User: The target is Sigma-70 region 2 from Leptospira ellinghausenii.

Target sequence: MYSALLLLESSSLIHLNRIYAIYKAYGNEEALRELGMLDFPKSCYYFSLLGELYSKLDPMKSKEYYTQAISYVTSPHEINSIQNRMKKLL

Starting minibinder sequence: MRPPFKLTELEQKLLEELIKELKKNSPKEELEELFEKIFDQIPYERLAKFAIKLLDRIEEEKVVSKEQAVYLWTFFEAYFDKN

Predicted structure:
């Protein structure tokens, strides 16, 4: 049986994943607009998405968002993934 | 404004197969194999829009655990990154 908190987390992640697909289909401006329509819990996924959406628009802001994403990660593998994405900005 | 996007008959069948597998609570390895097999059948220019339709359907049906939601994020990130 799922708790209300657990259901909120999976629904939020599905919404973020949908916005990532919107980014790939329609570009970063459409994705940023969709992201701004809802209040999302702060998470490594939320900040990683922001990092990706800004990667071409504003690489310094993208780096800041990826840095924030790292502060939410508890797994070394997740940290390495985010750091590699940050390295590609340079 | 976005143009409407409509799944082909094949894409509709492939989407239903993915939903069925998610409902079965299959192990991660079986999900990975099926998702790759199906996504490889979608033309790359339609793939992101297919994914949007799939994620809309997942949310409508409430079919996904937290573990599966994390898997879907990881899968989409890796799959789209290779293109």
């Amino acid at each position: 049986m799922y708790s209300a908190l657990l259901l909120l987390e999976s629904s939020s992640l599905i919404h973020l994943n949908r916005i990532y697909a919107i980014y790939k289909a329609y570009g970063n401006e459409e994705a940023l607009r969709e992201l701004g329509m809802l209040d999302f819990p702060k998470s490594c996924y939320y900040f990683s998405l922001l990092g990706e959406l800004y990667s071409k628009l504003d690489p310094m802001k993208s780096k800041e968002y990826y840095t924030q994403a790292i502060s939410y990660v508890t797994s070394p593998h997740e940290i390495n993934s985010i750091q590699n994405r940050m390295k590609k900005l340079l | 404004m976005r143009p409407p996007f409509k799944l082909t008959e094949l894409e509709q069948k492939l989407l239903e197969e993915l939903i069925k597998e998610l409902k079965k609570n299959s192990p991660k390895e079986e999900l990975e194999e099926l998702f790759e097999k199906i996504f490889d059948q979608i033309p790359y220019e339609r793939l992101a829009k297919f994914a949007i339709k799939l994620l809309d359907r997942i949310e409508e049906e409430k079919v996904v655990s937290k573990e599966q939601a994390v898997y879907l994020w990881t899968f989409f990130e890796a799959y789209f990154d290779k293109n």

Model: All structures and binding effects discussed here are predicted by computation, not measured in a laboratory.

User: Would A69L+V70E+E77L be worth keeping in the binder?

Model: No, predicted binding declines, so the starting design remains the incumbent, the best so far. L69 meets the same target residues as alanine did: S10, L13 and I14. E70 largely gives up valine's contact with target L13, and L77 trades a salt bridge to target R85 for packing against Y20. Either loss could matter, but the three mutations cannot be judged separately here.

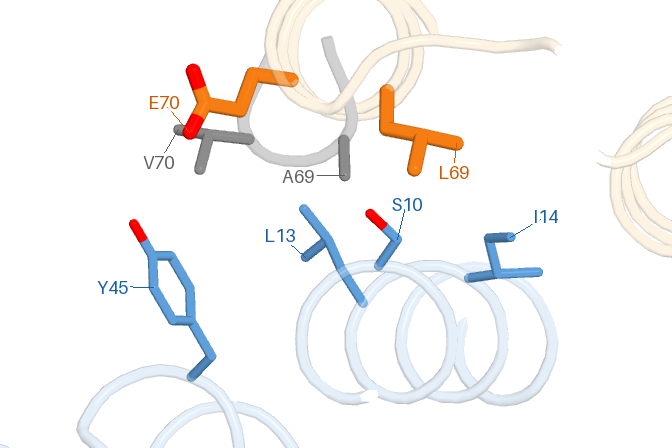
A69L and V70E near target S10, L13, I14 and Y45, with old side chains in gray, new ones in orange and target residues in blue. Here and below, any dashes link polar atoms that lie close in one sampled model; some don't hold up in repeat predictions, and the text doesn't count them.

User: Is the K66L variant predicted to be the better binder?

Model: No, it is predicted to be comparable, and the incumbent stays. On the binder's helix 4, K66 forms a salt bridge with target E9, while leucine rests against E9 and S10. The bridge may be worth little, or the new packing may offset its loss.

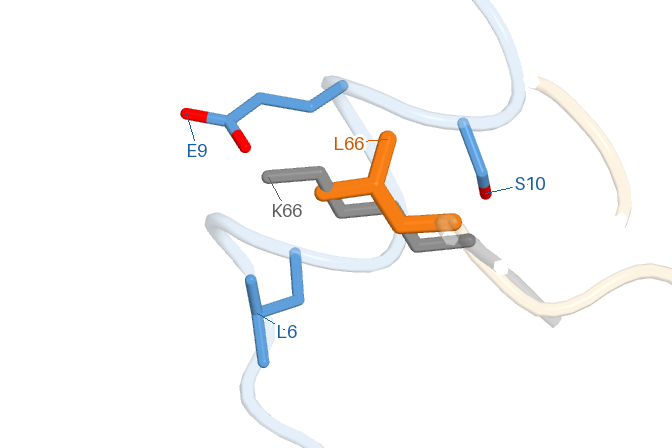
K66L beside target L6, E9 and S10.

User: Does A51W+I52F+E59N make the binder stick better?

Model: No, it makes predicted binding far worse. All three sit on helix 3. W51 presses on target A21, which alanine only grazed, but F52 loses isoleucine's contacts with target A21 and Y26, keeping I22 and adding R18. N59 loses the hydrogen bond to target H15. Contacts shift on helix 4 too, suggesting that the two new aromatics disturb how the binder sits.

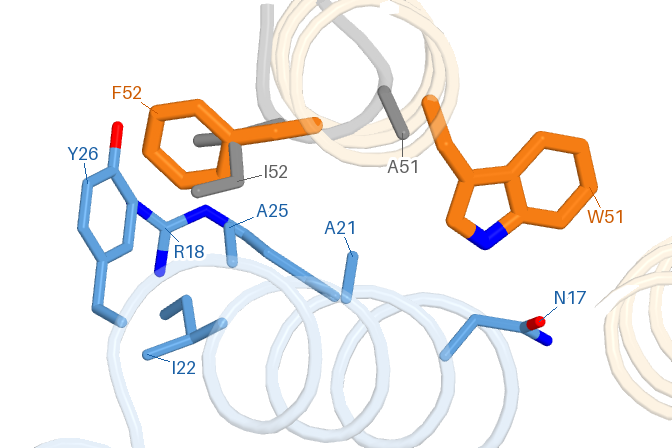
I52F and A51W near target R18, A21, I22, A25 and Y26.

User: Does A69L alone make the binder stickier?

Model: No, it is predicted to be much less sticky. On helix 4, A69 nestles against target S10, L13 and I14. Leucine keeps the latter two but loses S10, and the binder's K49, I52 and D56 each lose a packing contact. The space probably suits a methyl group, with leucine pushing the binder out of position. The earlier triple containing A69L suffers less, for reasons the contacts leave unclear.

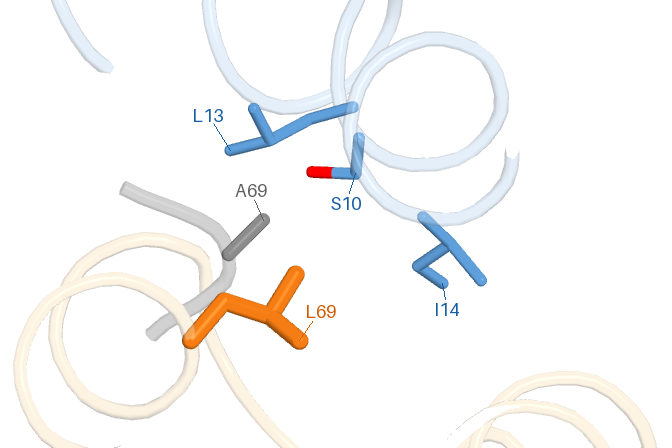
A69L against target S10, L13 and I14.

User: If S65E were adopted, would it help binding?

Model: Not especially; predicted binding barely changes, so it is not kept. This binder loop position only brushes target S10 with either side chain, and the added charge finds no partner.

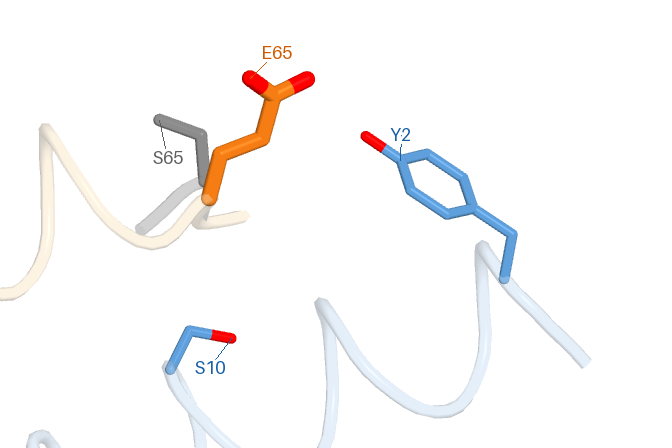
S65E near target Y2 and S10.

User: Is K49W+I52D+W73L predicted to bind better?

Model: No, it is predicted far worse, with no reliable binding arrangement from which to read new contacts. In the incumbent, K49 lies against target A25 and Y26, I52 against target A21, I22 and Y26, and W73 across target L13, L16, N17, Y45 and L49. Putting a charge on a hydrophobic patch while shrinking a broad anchor is a plausible cause, though no single mutation can be blamed.

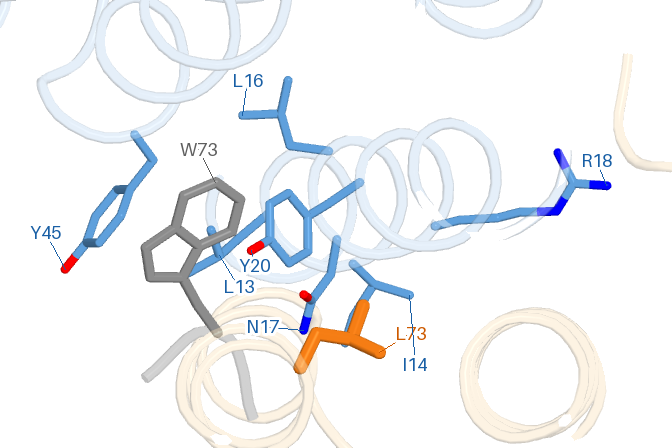
W73L, with the variant laid onto the earlier design's pose, near target L13, L16, N17, Y20 and Y45.

User: Would the binder hold the target better with L72A?

Model: No, predicted binding is worse. On helix 4, L72 makes a backbone hydrogen bond to target N17, whereas A72 has no stable target contact. Alanine has the same backbone, so the effect is probably indirect: leucine may help hold the binder's helices in place. Consistent with that, binder K49 and L55 lose contacts while the N-terminal loop gains some with target Y26.

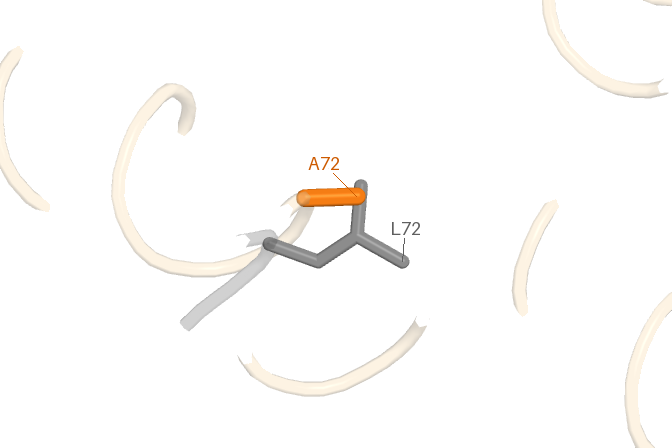
L72A, with the old binder laid onto the new pose and no target residue close enough to draw.

User: Is the binder stickier with just I52F?

Model: No, it is predicted to be less sticky. The branched isoleucine fits against target A21, I22 and Y26, while the flat ring contacts R18 and I22. Both side chains are hydrophobic, so shape seems to be what counts. I52F may thus account for part of the larger drop with A51W+I52F+E59N.

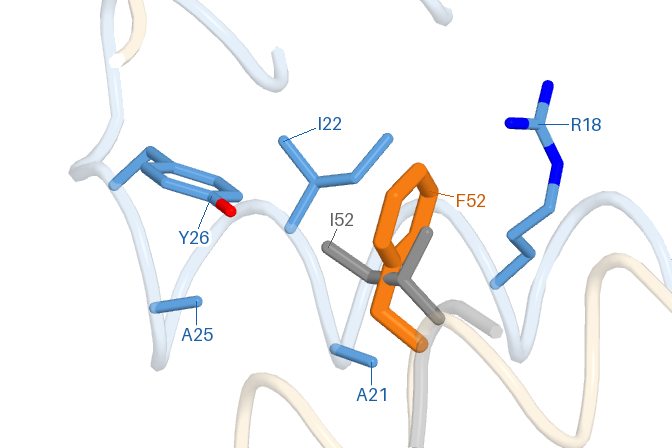
I52F among target R18, A21, I22, A25 and Y26.

User: Would R2K be worth keeping?

Model: Not especially; predicted binding is about the same, and the incumbent stands. In the binder's N-terminal loop, R2 forms salt bridges with target E30 and E34 but also lies near the positive target R18. Lysine keeps only the packing against target Y26. Losing attraction and repulsion together may roughly cancel out.

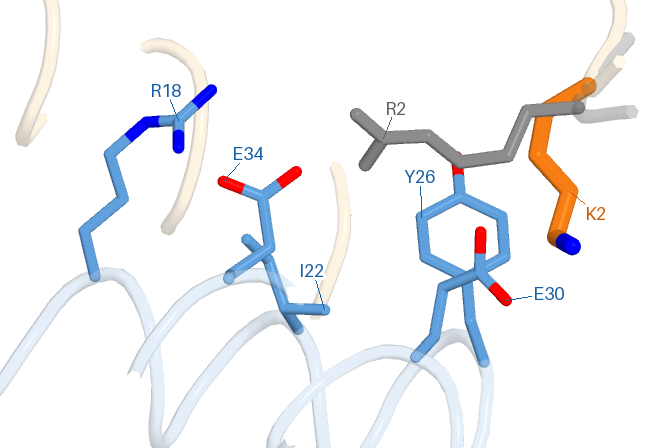
R2K near target R18, I22, Y26, E30 and E34.

User: Is P3A+K66G+L72E predicted to be the better binder?

Model: No, predicted worse. A3 skims target Y26 as proline did. G66 exchanges the salt bridge to target E9 for a backbone hydrogen bond to S10, and E72 loses the hydrogen bond to target N17. Packing on target L13 and I14 also thins. Given L72A, removing that leucine is a suspect, although glycine could also loosen helix 4.

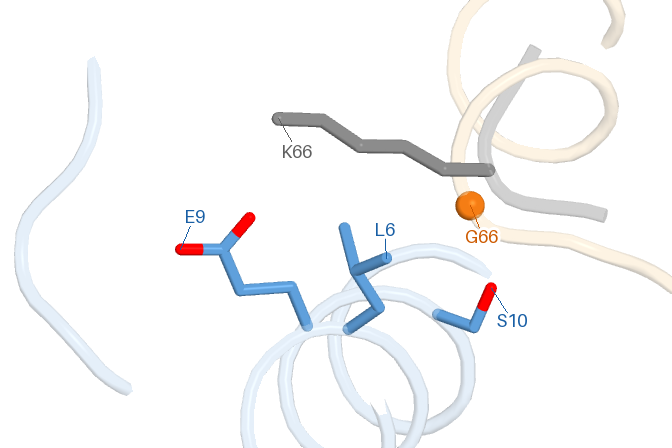
K66G beside target L6, E9 and S10.

User: Does M1S make the binder stick better?

Model: Yes, it improves predicted binding, and this variant becomes the incumbent. Neither methionine nor serine at the binder's N-terminus holds a lasting contact with the target. The one addition is packing between binder K66 and target E9, so the contacts do not really explain the gain.

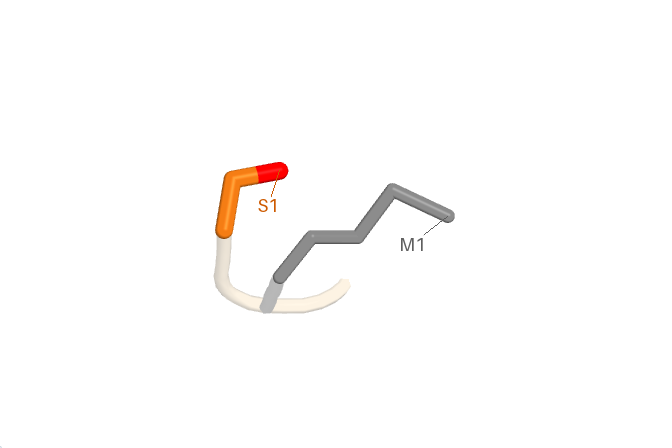
M1S, with no target residue close enough to draw.

User: Does adding A51L+K66I+F80R make it stickier?

Model: No, it is predicted to be less sticky than the M1S incumbent. L51 still only grazes target A21, and I66 replaces the salt bridge to target E9 with packing, much as the neutral K66L does. On helix 4, F80 lies against target Y20 and K24. Arginine leaves K24 and forms a salt bridge with target E52, but comes close to the like-charged R85, which may undercut that gain.

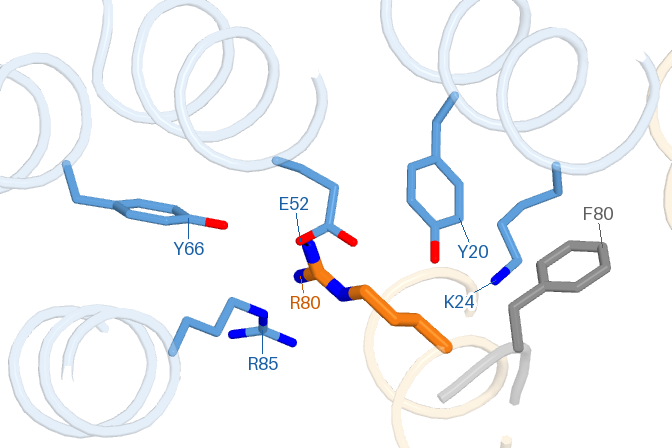
F80R near target Y20, K24, E52 and R85.

User: If A48V+L55Y+W73Q were adopted, would binding benefit?

Model: No, predicted binding declines. On helix 3, V48 keeps the contacts with target K24 and A25, and Y55 keeps those with target I14, N17 and R18. The big change is on helix 4, where Q73 reaches only target N17 and Y20, abandoning L13, L16, Y45 and L49. Losing tryptophan's broad hydrophobic cover is the likeliest cause, though it is not isolated.

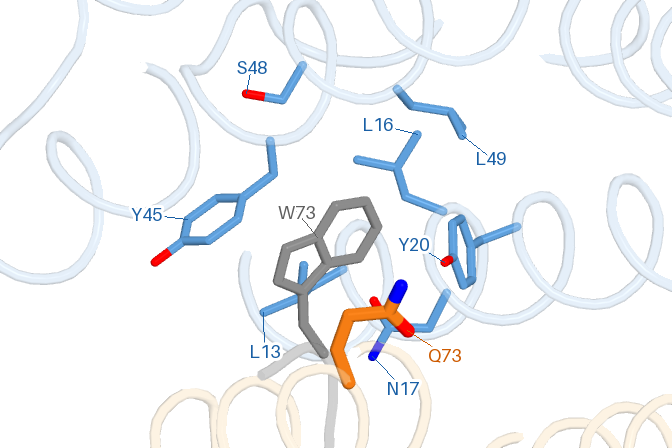
W73Q near target L13, L16, N17, Y20, Y45 and L49.

User: Is R2N+P3I+A48I predicted to bind better?

Model: No, predicted worse. N2 and I3 make no steady contact, so the loop lets go of target Y26, E30 and E34. I48 still meets target K24 and A25, but binder K49 loses target A25 and binder I52 loses target Y26. Extra bulk at 48 may lift this end of helix 3, or the detached loop may be responsible.

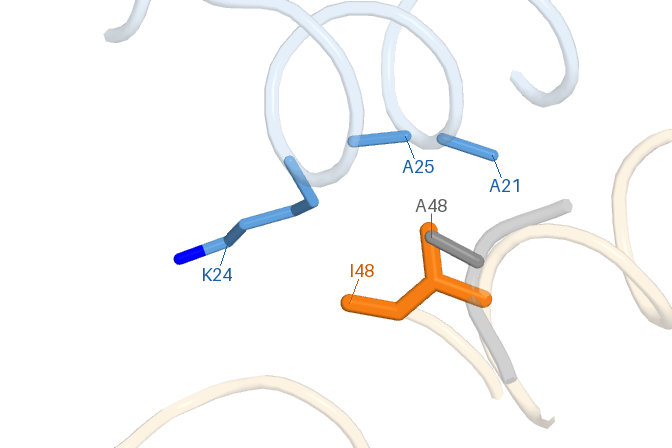
A48I beside target A21, K24 and A25.

User: Would P3L+E59W+V64P give a better hold on the target?

Model: No, predicted binding gets worse. L3 loses proline's faint touch on target Y26. W59 lies against target S11 and H15 without glutamate's hydrogen bond to H15, and P64, in a binder loop, gains packing on target I14. Binder R2 also loses its salt bridge to target E34, and binder L72 its hydrogen bond to target N17. The added packing apparently does not make up for the lost polar contacts.

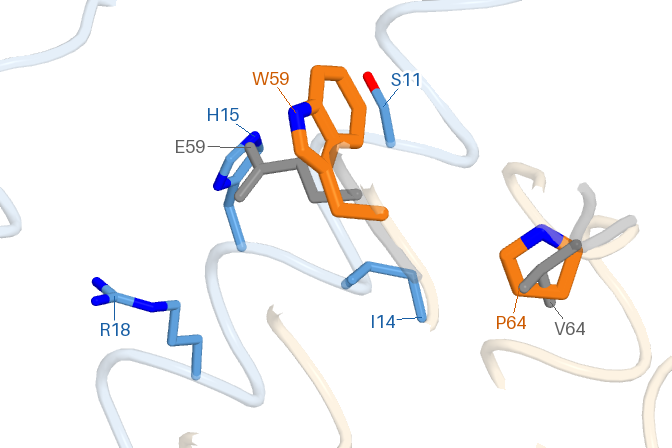
E59W and V64P near target S11, I14, H15 and R18.

User: Does L55E+E77N+D81L make the binder stickier?

Model: No, it is predicted to be far less sticky. E55 keeps leucine's target neighbours I14, N17 and R18, but brings a carboxylate against the hydrophobic I14. N77 and L81 both give up salt bridges to target R85, although N77 hydrogen-bonds to it and L81 contacts target R85 and K88. A partly buried charge and the lost ion pairs could each contribute.

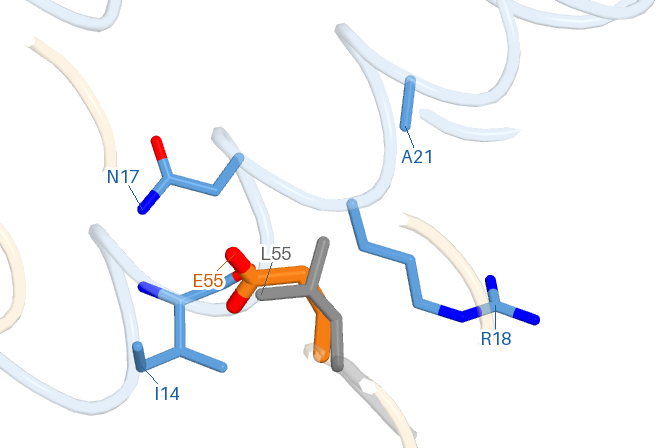
L55E among target I14, N17, R18 and A21.

User: Would I52Y+V64Y+E77H be worth adopting?

Model: No, predicted binding declines. Like phenylalanine at this position, Y52 contacts target R18 and I22 but loses A21 and Y26. Y64 gains packing on target S10, S11 and I14, while H77 leaves target S81 and R85 for Y20. The mutations are not separated, but the result fits the idea that a ring suits position 52 poorly.

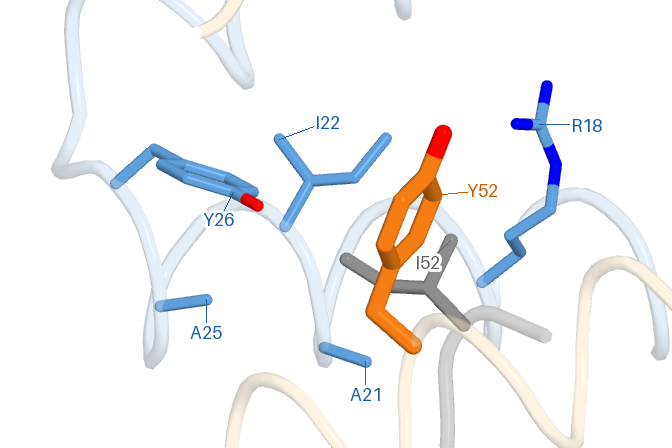
I52Y among target R18, A21, I22, A25 and Y26.

User: Is R2L+S65G+E77M predicted to be the better binder?

Model: Yes, predicted better, and it becomes the incumbent. L2 gives up the salt bridges to target E30 and E34, removes the like charge near R18, and settles against I22 and Y26. G65 only brushes target S10, as serine did. M77 loses the salt bridge to target R85 but lies along Y20, E52 and R85, with a backbone hydrogen bond to R85. Better nonpolar packing at both sites may explain the gain, though no one mutation can be credited.

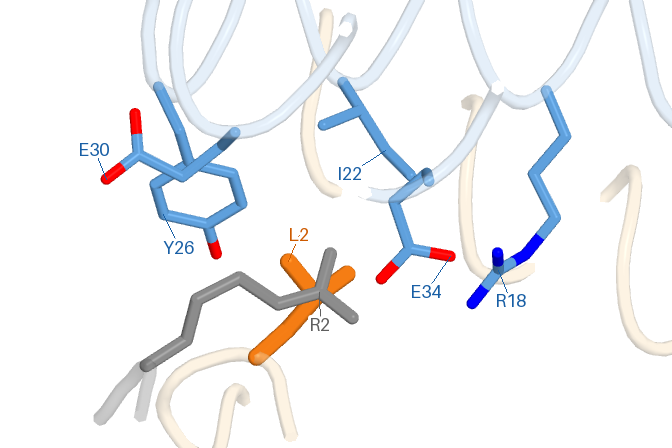
R2L near target R18, I22, Y26, E30 and E34.

User: Which design is best overall?

Model: The one carrying M1S+R2L+S65G+E77M, which has a confidently modelled interface and is predicted to bind better than the start.

Final sequence: SLPPFKLTELEQKLLEELIKELKKNSPKEELEELFEKIFDQIPYERLAKFAIKLLDRIEEEKVVGKEQAVYLWTFFMAYFDKN

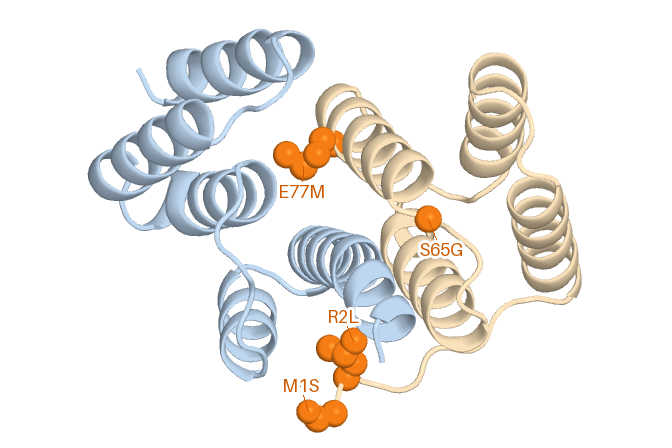
The final complex, with the target in pale blue, the binder in pale orange and side chains that differ from the start as orange spheres.

User: What does this target want from a binder?

Model: The predictions favor close-fitting hydrophobic side chains on helices 3 and 4, laid along the target's S10 to Y26 stretch. Single mutations give the clearest evidence: a small alanine at binder position 69, a branched isoleucine at 52 and a leucine at 72. Combined mutations also suggest keeping binder W73 over target L13, L16, Y45 and L49, binder L55 on target I14, binder F80 on target Y20 and K24, and a small residue at 48.

Around that core, the best design keeps salt bridges from binder D56 to target R18 and from binder D81 to target R85 and K88. Other ion pairs look negotiable: binder position 66 tolerates leucine, and leucine at 2 and methionine at 77 are favored in combination with glycine at 65. Serine at 1 is favored for unclear reasons. The predictions argue against bulk at 69, rings at 52 and shrinking 72, and more tentatively against charged or polar replacements at 52, 55 and 73.